# Fitting a minibinder to an iron transporter's ATP-binding protein

The surface this binder covers is a patch of helices and loops, where aromatic and aliphatic side chains sit among charged ones. It belongs to the ATP-binding protein of an iron complex transport system from Bacillota, and the helical binder has 87 residues.

Target sequence: MKKNLEILSAENIHVKYKEKAVLKDLTLNIKKGRVVSIIGPNGSGKTTLIRTLSRNIKPEKGLVLMNGKNIFSLNTKKVAKEMAVLMQVRSCPNDIIVRDLISYGRFAHKEWWQGKETKDQEVIEWTMERTRTKVFEDRPIGALSGGEMQRVWIAMALAQKPQVLILDEPTTYLDICHQLEILELVKSLNRTEGITVVMVLHDINQASRYSDEILVMKEGEIYIQGTPKDVITKEVIKEVFSVDARVHYCDQTGMPLCYPDKVV

Starting binder: MVEEIVKKLKEVLENMSDFKEALKKAKEFFELLKENPTDEVEKAVVEVLKKAPSYSPIVENFLLGALSSSNDEKFKSFLERILDRVY

Modelled complex:
Amino acid sequence: MKKNLEILSAENIHVKYKEKAVLKDLTLNIKKGRVVSIIGPNGSGKTTLIRTLSRNIKPEKGLVLMNGKNIFSLNTKKVAKEMAVLMQVRSCPNDIIVRDLISYGRFAHKEWWQGKETKDQEVIEWTMERTRTKVFEDRPIGALSGGEMQRVWIAMALAQKPQVLILDEPTTYLDICHQLEILELVKSLNRTEGITVVMVLHDINQASRYSDEILVMKEGEIYIQGTPKDVITKEVIKEVFSVDARVHYCDQTGMPLCYPDKVV
Amino acid sequence: MVEEIVKKLKEVLENMSDFKEALKKAKEFFELLKENPTDEVEKAVVEVLKKAPSYSPIVENFLLGALSSSNDEKFKSFLERILDRVY
């Protein structure tokens, strides 16, 4: 009944930066409990789109709705309790302890100078278990690999107990092993906790494997939205990314696999 | 006064590795900020925060916690403007 309700949508949004149109009459819908990935060439507006969806940039025209309500008419605290956003963070103090970093995620929900509440401890423990960060909770951040660090940042966002998790390039600068671990974590959170995930990915094959739907952006617009099978085609790859590619289908999953051949 | 508020904010950022001390410094910062909710202070705070993006998720949570803790509508509006300009 409610599993396909739209939790986040944009209706005819326009966004300018220094008088240059970045998002152009853009409409999209994201259903509750789905993993949705955004792909597209650099400069297509992906980062601006997630900032607009997360209330960080107000559109010049159009509406952004969360649970059917204009996100810019809701108070900031209400939005922060429903939506956690992890933009690409390149550095942090090396000596912050993992448990403390994750604990900072609770401050949106409490009077932080009054409370070391038992409820916060339960949420923090739950978070560390779900993200598998408990085993190194007492380690300083500087002692972690890039993949472990990224897992801790996701844990901080999860500690907010959001309905929507927005991730900007969560696998960038990680090796293939850690990229896979992060994407498996995201899939696990979605499947076991029902969290809606919106993420920007660069790797077309990762988007194919890990997404329920893919939004393909080109020049400030949604070029196509659909399942990986609908979206990852020779025609779309050529038109959007200027690449001739072969598209095969995984024997085990049936999902498309894109093999780029040459620039066009 | 603006300089003192900026100094306190920088002390919060410098103490993030010590959870208890960061909370203490943050409380001191927000009390001082509540007493001085001026446009000049808002601008200075926004400028400092934009230059410290590595602390961005943590500082955002501190600001949201301060909103949760305040019944003063003028201060809440002030914090909302800082949040909107930085995040």
């Amino acid at each position: 009944m409610k599993k396909n309700l739209e939790i986040l949508s944009a209706e005819n949004i326009h966004v300018k930066y220094k008088e240059k149109a970045v998002l152009k009459d853009l409409t999209l819908n994201i259903k509750k409990g789905r993993v949705v990935s955004i792909i597209g060439p650099n400069g297509s507006g992906k980062t601006t789109l997630i900032r607009t969806l997360s209330r960080n940039i107000k559109p010049e025209k159009g509406l952004v709705l969360m649970n059917g309500k204009n996100i810019f008419s809701l108070n900031t605290k209400k939005v922060a309790k429903e939506m956690a956003v992890l933009m690409q963070v390149r550095s942090c103090p090396n000596d912050i302890i993992v448990r403390d970093l994750i604990s900072y995620g609770r401050f949106a929900h409490k009077e932080w100078w009054q409370g070391k509440e038992t409820k916060d401890q339960e949420v923090i423990e739950w978070t560390m278990e779900r993200t598998r960060t408990k085993v190194f909770e007492d380690r300083p951040i500087g002692a972690l690999s890039g993949g472990e660090m990224q897992r801790v940042w996701i844990a901080m966002a999860l500690a907010q107990k959001p309905q929507v998790l927005i991730l900007d390039e969560p696998t960038t600068y990680l090796d293939i092993c850690h990229q896979l671990e992060i994407l498996e974590l995201v899939k696990s959170l979605n499947r076991t906790e029902g969290i809606t995930v919106v993420m920007v990915l660069h790797d077309i094959n990762q988007a194919s494997r890990y997404s329920d739907e893919i939004l393909v952006m080109k020049e400030g617009e949604i070029y196509i939205q659909g399942t990986p099978k609908d979206v990852i085609t020779k025609e779309v790859i050529k038109e959007v990314f200027s690449v001739d590619a072969r598209v095969h289908y995984c024997d085990q999953t049936g999902m498309p696999l894109c093999y780029p051949d040459k620039v066009v | 006064m603006v300089e003192e508020i900026v100094k306190k904010l920088k002390e919060v950022l410098e103490n993030m590795s010590d959870f208890k001390e960061a909370l203490k410094k943050a409380k001191e910062f927000f009390e001082l900020l509540k007493e001085n909710p001026t446009d000049e202070v808002e601008k200075a705070v926004v400028e400092v925060l934009k230059k410290a993006p590595s602390y961005s998720p943590i500082v955002e949570n501190f600001l949201l916690g301060a909103l949760s803790s305040s019944n003063d509508e003028k201060f809440k509006s002030f914090l909302e403007r800082i949040l909107d300009r930085v995040y």

Nobody has measured binding here; every structure and outcome is a computed prediction. Each mutant is built on the current lead, the best binder so far, and compared with it.

## 1. Position 23

How does Leu23→Glu affect the bound state?

Result: It is predicted to be stabilised, and this mutant becomes the lead.

In the binder's second helix, leucine lies against the target's Phe107 and Trp112. Glutamate keeps Phe107 and trades Trp112 for a salt bridge with target Lys110. The charge pair probably helps, while the carbon stem still covers the ring.

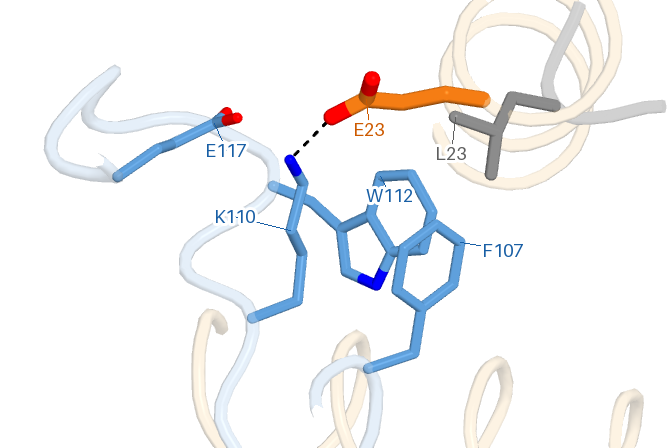
Leu23→Glu near target Phe107, Lys110 and Trp112, with the old side chain gray, the new one orange and target residues blue. Here and below, any dashes link polar atoms that lie close in one sampled model; the text follows the consensus of the predictions, so the two can differ.

## 2. Positions 18 and 70

Weaker or stronger: the binder with Asp18→Ser and Ser70→Val?

Result: Weaker, in the model. The lead stands.

Both loop positions start out only grazing the target. Ser18 stays peripheral and Val70 settles against target Trp113, but the binder's Glu23 loses target Phe107 and its Ser68 loses a hydrogen bond to target Lys77. Neither mutation can be blamed individually.

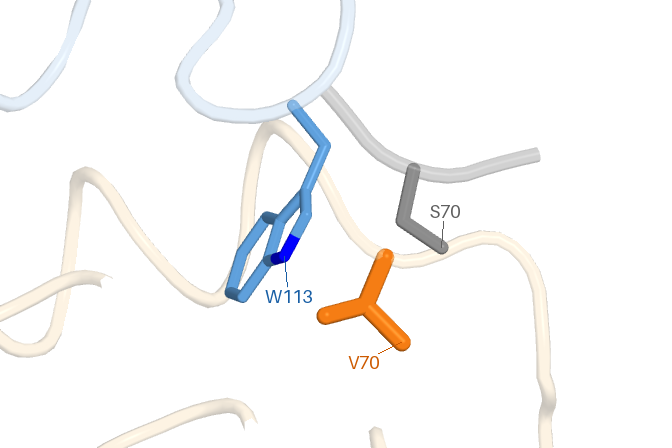
Ser70→Val beside target Trp113.

## 3. Positions 16, 19 and 23

What happens if we go with Met16→Ile, Phe19→Leu and Glu23→Lys?

Result: Predicted binding is roughly unchanged, so the lead stays.

Ile16 keeps methionine's contacts. Leu19 gives up the target's Ser103 and Phe107, while Lys23 abandons the salt bridge and leans on target Trp112. The contacts don't explain the tie, though it suggests that the bridge is dispensable in some combinations.

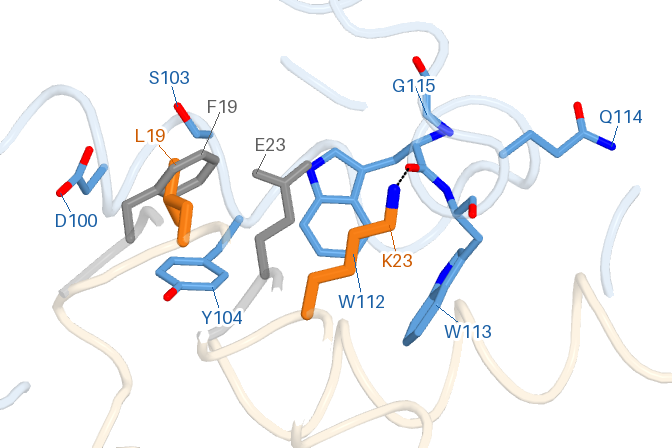
Phe19→Leu and Glu23→Lys with target Asp100, Ser103, Tyr104 and Trp112.

## 4. Position 54

Does the Ser54→Thr mutant bind better or worse than the current lead?

Result: Worse; predicted binding drops, and serine stays.

Serine, in the binder's fourth helix, nestles against target Ser91, which threonine hardly reaches. Binder Tyr55 also loses target Pro93, and Met16 its packing against target Tyr104. The extra methyl group may shift how the helix sits.

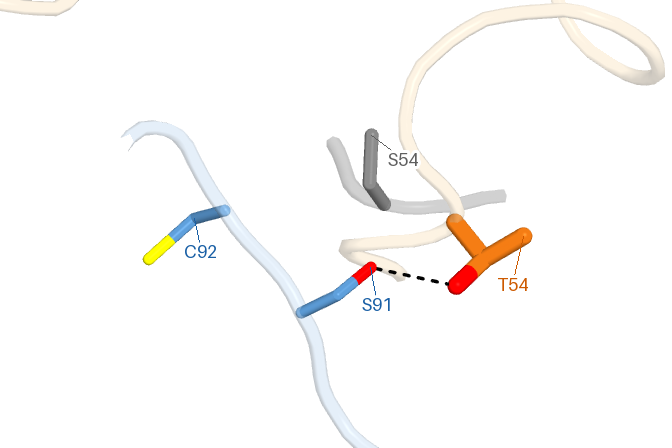
Ser54→Thr beside target Ser91 and Cys92.

## 5. Position 61

How would you characterise the impact of Asn61→Trp on the bound state?

Result: It is destabilised in the model, and the lead is unchanged.

Asparagine, midway along the fourth helix, touches the target's Tyr104 and Phe107, with a backbone hydrogen bond to its Ala108. With tryptophan, the binder cannot be placed reliably. The double ring is probably too large for this site.

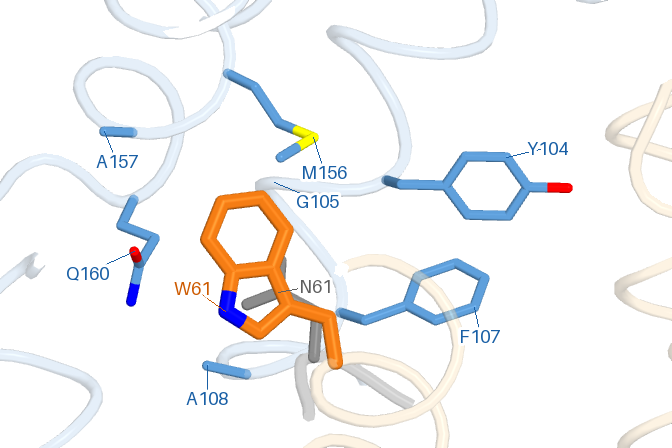
Asn61→Trp among target Tyr104, Phe107, Ala108, Met156 and Gln160.

## 6. Positions 55 and 70

Is the binder weaker or stronger with Tyr55→Phe and Ser70→Asn?

Result: It is predicted to be weaker, so neither is kept.

Phenylalanine covers target Pro93 as tyrosine does, and Asn70 makes fuller contact with target Trp113. These contacts leave the drop unexplained. Both larger residues at position 70 appear in losing mutants, but neither is tested alone.

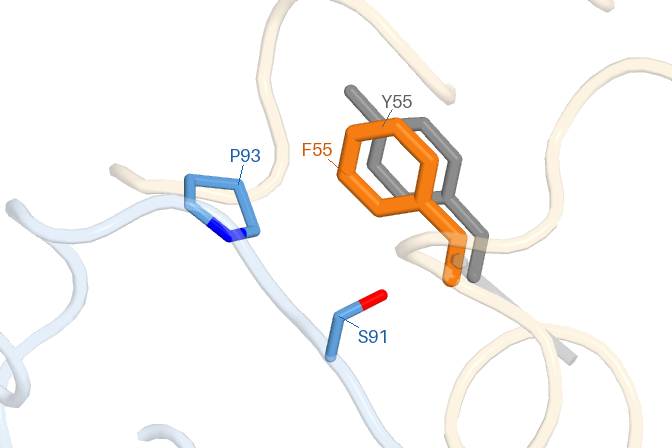
Tyr55→Phe beside target Ser91 and Pro93.

## 7. Positions 16 and 62

What do Met16→Val and Phe62→Met do to binding?

Result: Predicted binding improves, and both join the lead.

Val16, in the first helix, trades side-chain contact with target Tyr104 for Pro93, keeping Ile96 and the backbone hydrogen bond to Tyr104. Position 62 shifts from target Tyr104 to Trp112 while holding Phe107. Flexible methionine may fit between these rings more easily, though either mutation could supply the gain.

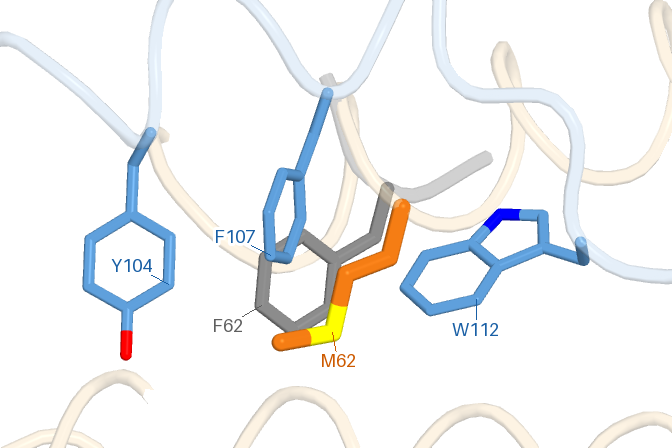
Phe62→Met with target Tyr104, Phe107 and Trp112.

## 8. Position 69

Would a Ser69→Glu mutant bind better or worse than the current lead?

Result: Worse, according to the prediction. Serine remains.

At the end of the fourth helix, serine hydrogen-bonds to the backbone of the target's Lys110 and Trp112. Glutamate loses those bonds and brings a negative charge close to target Glu111. Both effects probably hurt.

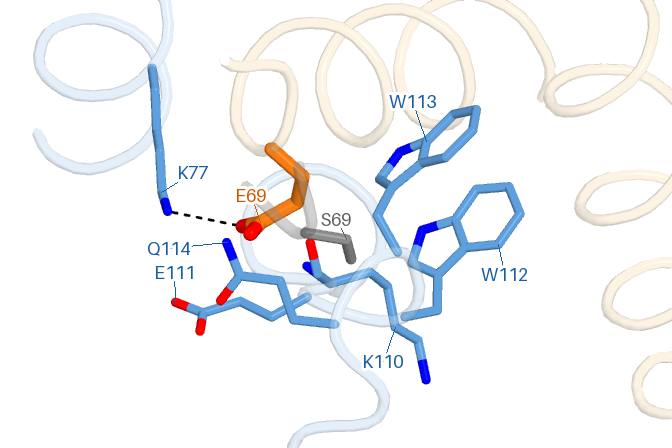
Ser69→Glu beside target Lys110, Glu111, Trp112 and Trp113.

## 9. Positions 15, 19 and 84

How does the bound state respond to Asn15→Ser, Phe19→Ile and Asp84→His?

Result: The model finds it stabilised, and all three are carried forward.

Ile19 retains phenylalanine's contacts with the target's Asp100, Ser103, Tyr104 and Phe107, so a ring seems unnecessary. Ser15 and His84 have no lasting target contacts. The binder's terminal Tyr87 gains a backbone hydrogen bond to target Asn56, but the source of the improvement is unclear.

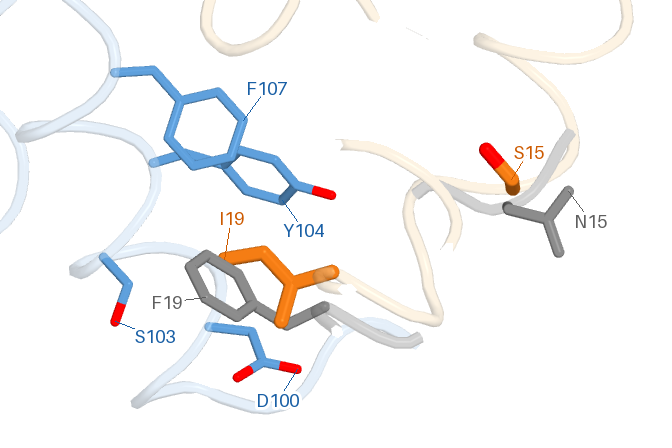
Phe19→Ile and Asn15→Ser, shown with target Asp100, Ser103, Tyr104 and Phe107.

## 10. Positions 17, 54 and 61

Weaker or stronger with Ser17→Val, Ser54→Thr and Asn61→Asp?

Result: Far weaker, by prediction. None is kept.

No dependable binding mode emerges. Valine lacks the hydroxyl that lets Ser17 hydrogen-bond to target Asp95, and Thr54 is already unfavorable alone. Aspartate cannot donate a side-chain hydrogen bond to target Tyr104's backbone as asparagine can, and puts charge near aromatic rings. Any of these could contribute.

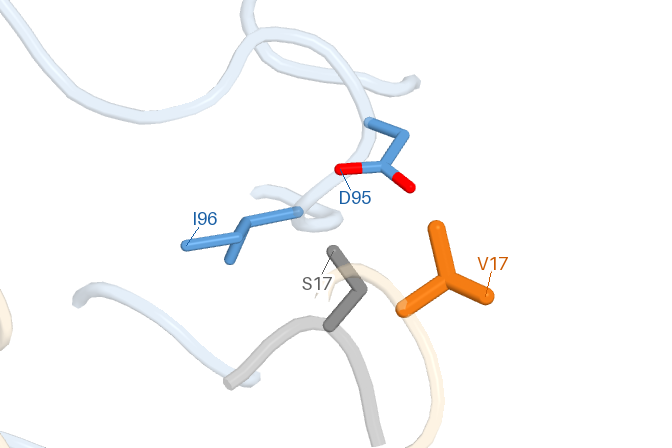
Ser17→Val laid onto the earlier design's pose, beside target Asp95 and Ile96.

## 11. Positions 61 and 87

What happens to binding if we choose Asn61→Leu and Tyr87→Gln?

Result: It is expected to improve, and this becomes the lead.

Leucine gives up asparagine's hydrogen bond and Phe107 contact to nestle among the target's Tyr104, Met156 and Gln160. Gln87 loses the hydrogen bond to target Asn56, while binder Glu23 regains its salt bridge. Credit cannot be divided, but a medium-sized hydrophobic residue at 61 plausibly suits a site where tryptophan is too bulky and aspartate too polar.

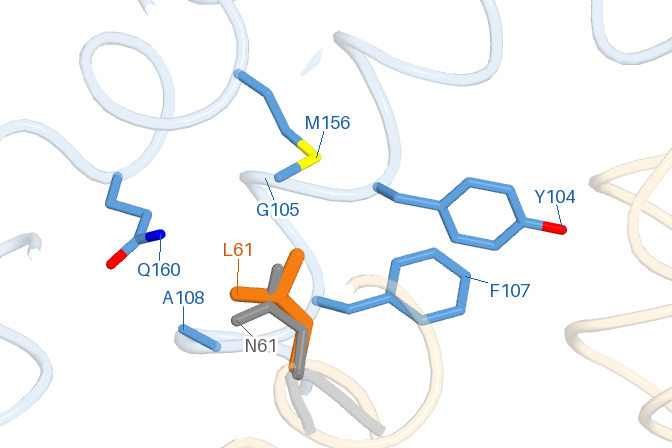
Asn61→Leu among target Tyr104, Phe107, Met156 and Gln160.

## 12. Positions 30 and 80

With Phe30→Met and Glu80→Arg, is binding better or worse than the current lead's?

Result: Worse; modelled binding falls, and the lead holds.

Phe30, in the second helix, rests against the target's Trp112 and Trp113, whereas methionine only brushes Trp113. Arg80, in the fifth helix, still hydrogen-bonds to target Thr76 but approaches the positive target Arg55. Lost aromatic packing and charge repulsion are both plausible costs.

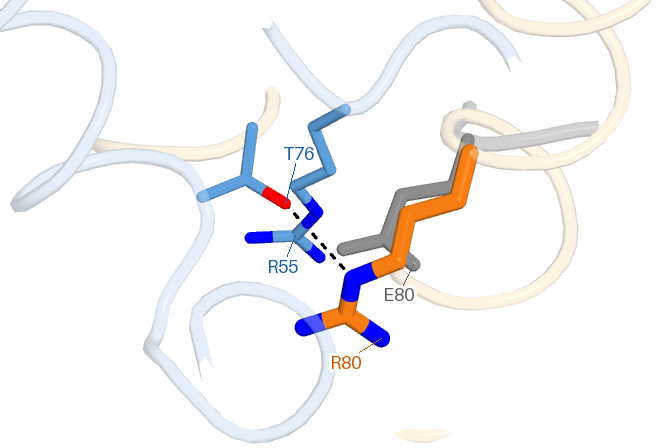
Glu80→Arg beside target Arg55 and Thr76.

## 13. Positions 31 and 65

What is the impact of Glu31→Gln and Gly65→Leu on the bound state?

Result: It is predicted to be greatly destabilised. Both are dropped.

The model cannot settle on a placement. In the lead, Glu31 touches target Trp113, and Gly65 skims the target's Phe107, Ala108, Lys110 and Trp112. Crowding by leucine is the likelier problem, although it is not tested separately.

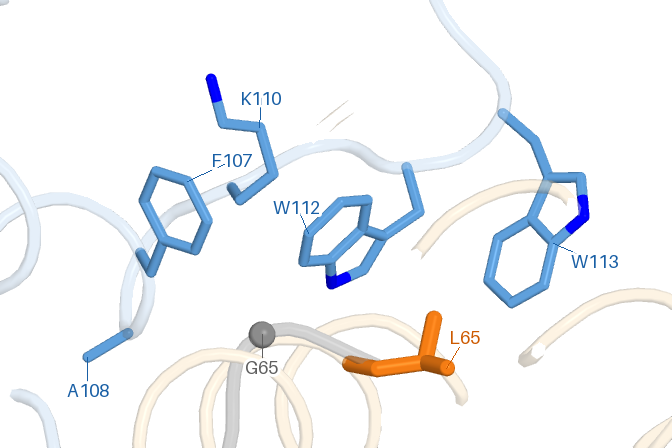
Gly65→Leu laid onto the earlier design's pose, near target Phe107, Ala108, Lys110 and Trp112.

## 14. Positions 19 and 58

Do Ile19→Val and Ile58→Tyr make the binder weaker or stronger?

Result: Much weaker in the model, so both isoleucines stay.

The shorter Val19 loses target Ser103. Tyr58 keeps the target's Cys92, Leu101 and Tyr104 and also reaches Trp153 and Met156, while binder Val16 loses target Ile96. The ring may overfill its site, and valine may leave a gap.

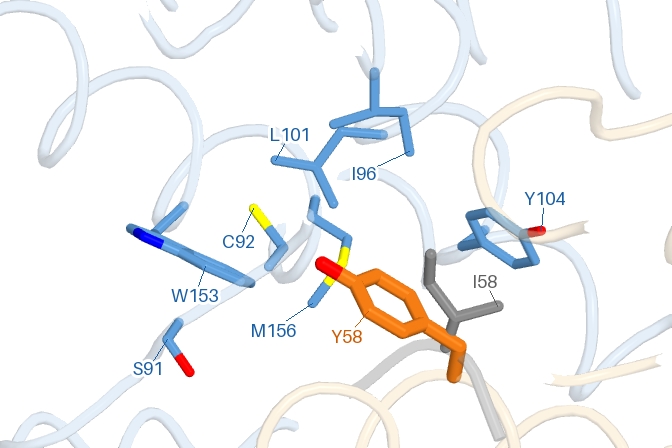
Ile58→Tyr among target Cys92, Leu101, Tyr104, Trp153 and Met156.

## 15. Position 66

What happens to binding with Ala66→Trp?

Result: Predicted binding gets far weaker, and alanine stays.

Alanine lightly touches the target's Trp112 and Trp113. Tryptophan presses against Trp113, which also gains contacts with binder Glu23, Ala26 and Met62. Meanwhile Glu23 loses its salt bridge and Ala26 loses target Trp112, suggesting that the bulk rearranges the fit around this loop.

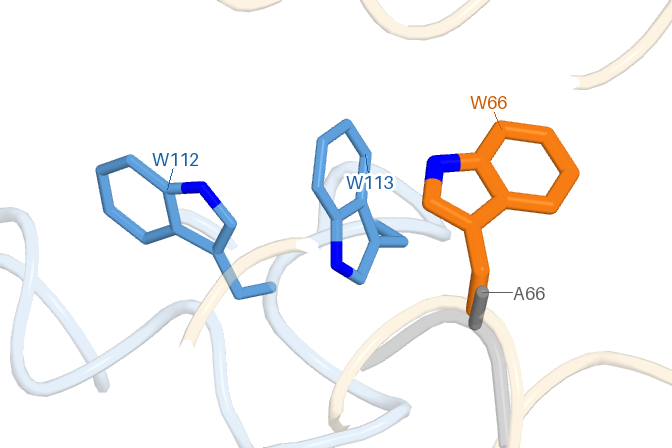
Ala66→Trp beside target Trp112 and Trp113.

## What this target wants

The best design is mutant 11, carrying Asn15→Ser, Met16→Val, Phe19→Ile, Leu23→Glu, Asn61→Leu, Phe62→Met, Asp84→His and Tyr87→Gln. It is predicted to bind far better than the starting binder, with a confidently modelled interface.

Final binder: MVEEIVKKLKEVLESVSDIKEAEKKAKEFFELLKENPTDEVEKAVVEVLKKAPSYSPIVELMLLGALSSSNDEKFKSFLERILHRVQ

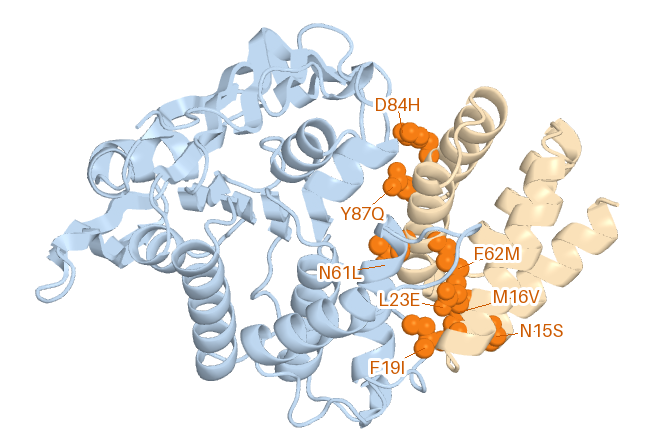
The final complex, with the target pale blue, the binder pale orange and side chains that differ from the start as orange spheres.

The predictions favor medium-sized hydrophobic residues around the target's Tyr104 and Phe107: binder Val16, Ile19, Ile58, Leu61 and Met62, with Phe30 against the target's tryptophan pair. Around these, they favor binder Glu23 near target Lys110, Glu80 at target Thr76, and serines at 17, 54 and 69, facing the target's Asp95, Ser91 and loop backbone respectively.

They disfavor large rings at binder positions 58, 61 and 66, a side chain in place of Gly65, and like charges near the target's Glu111 or Arg55. The evidence is firmest at 23, 54, 61, 66 and 69, where single mutations are tested; elsewhere it rests on combinations. Overall, the models favor side chains that fit the available space over bulkier ones that merely touch more of the target.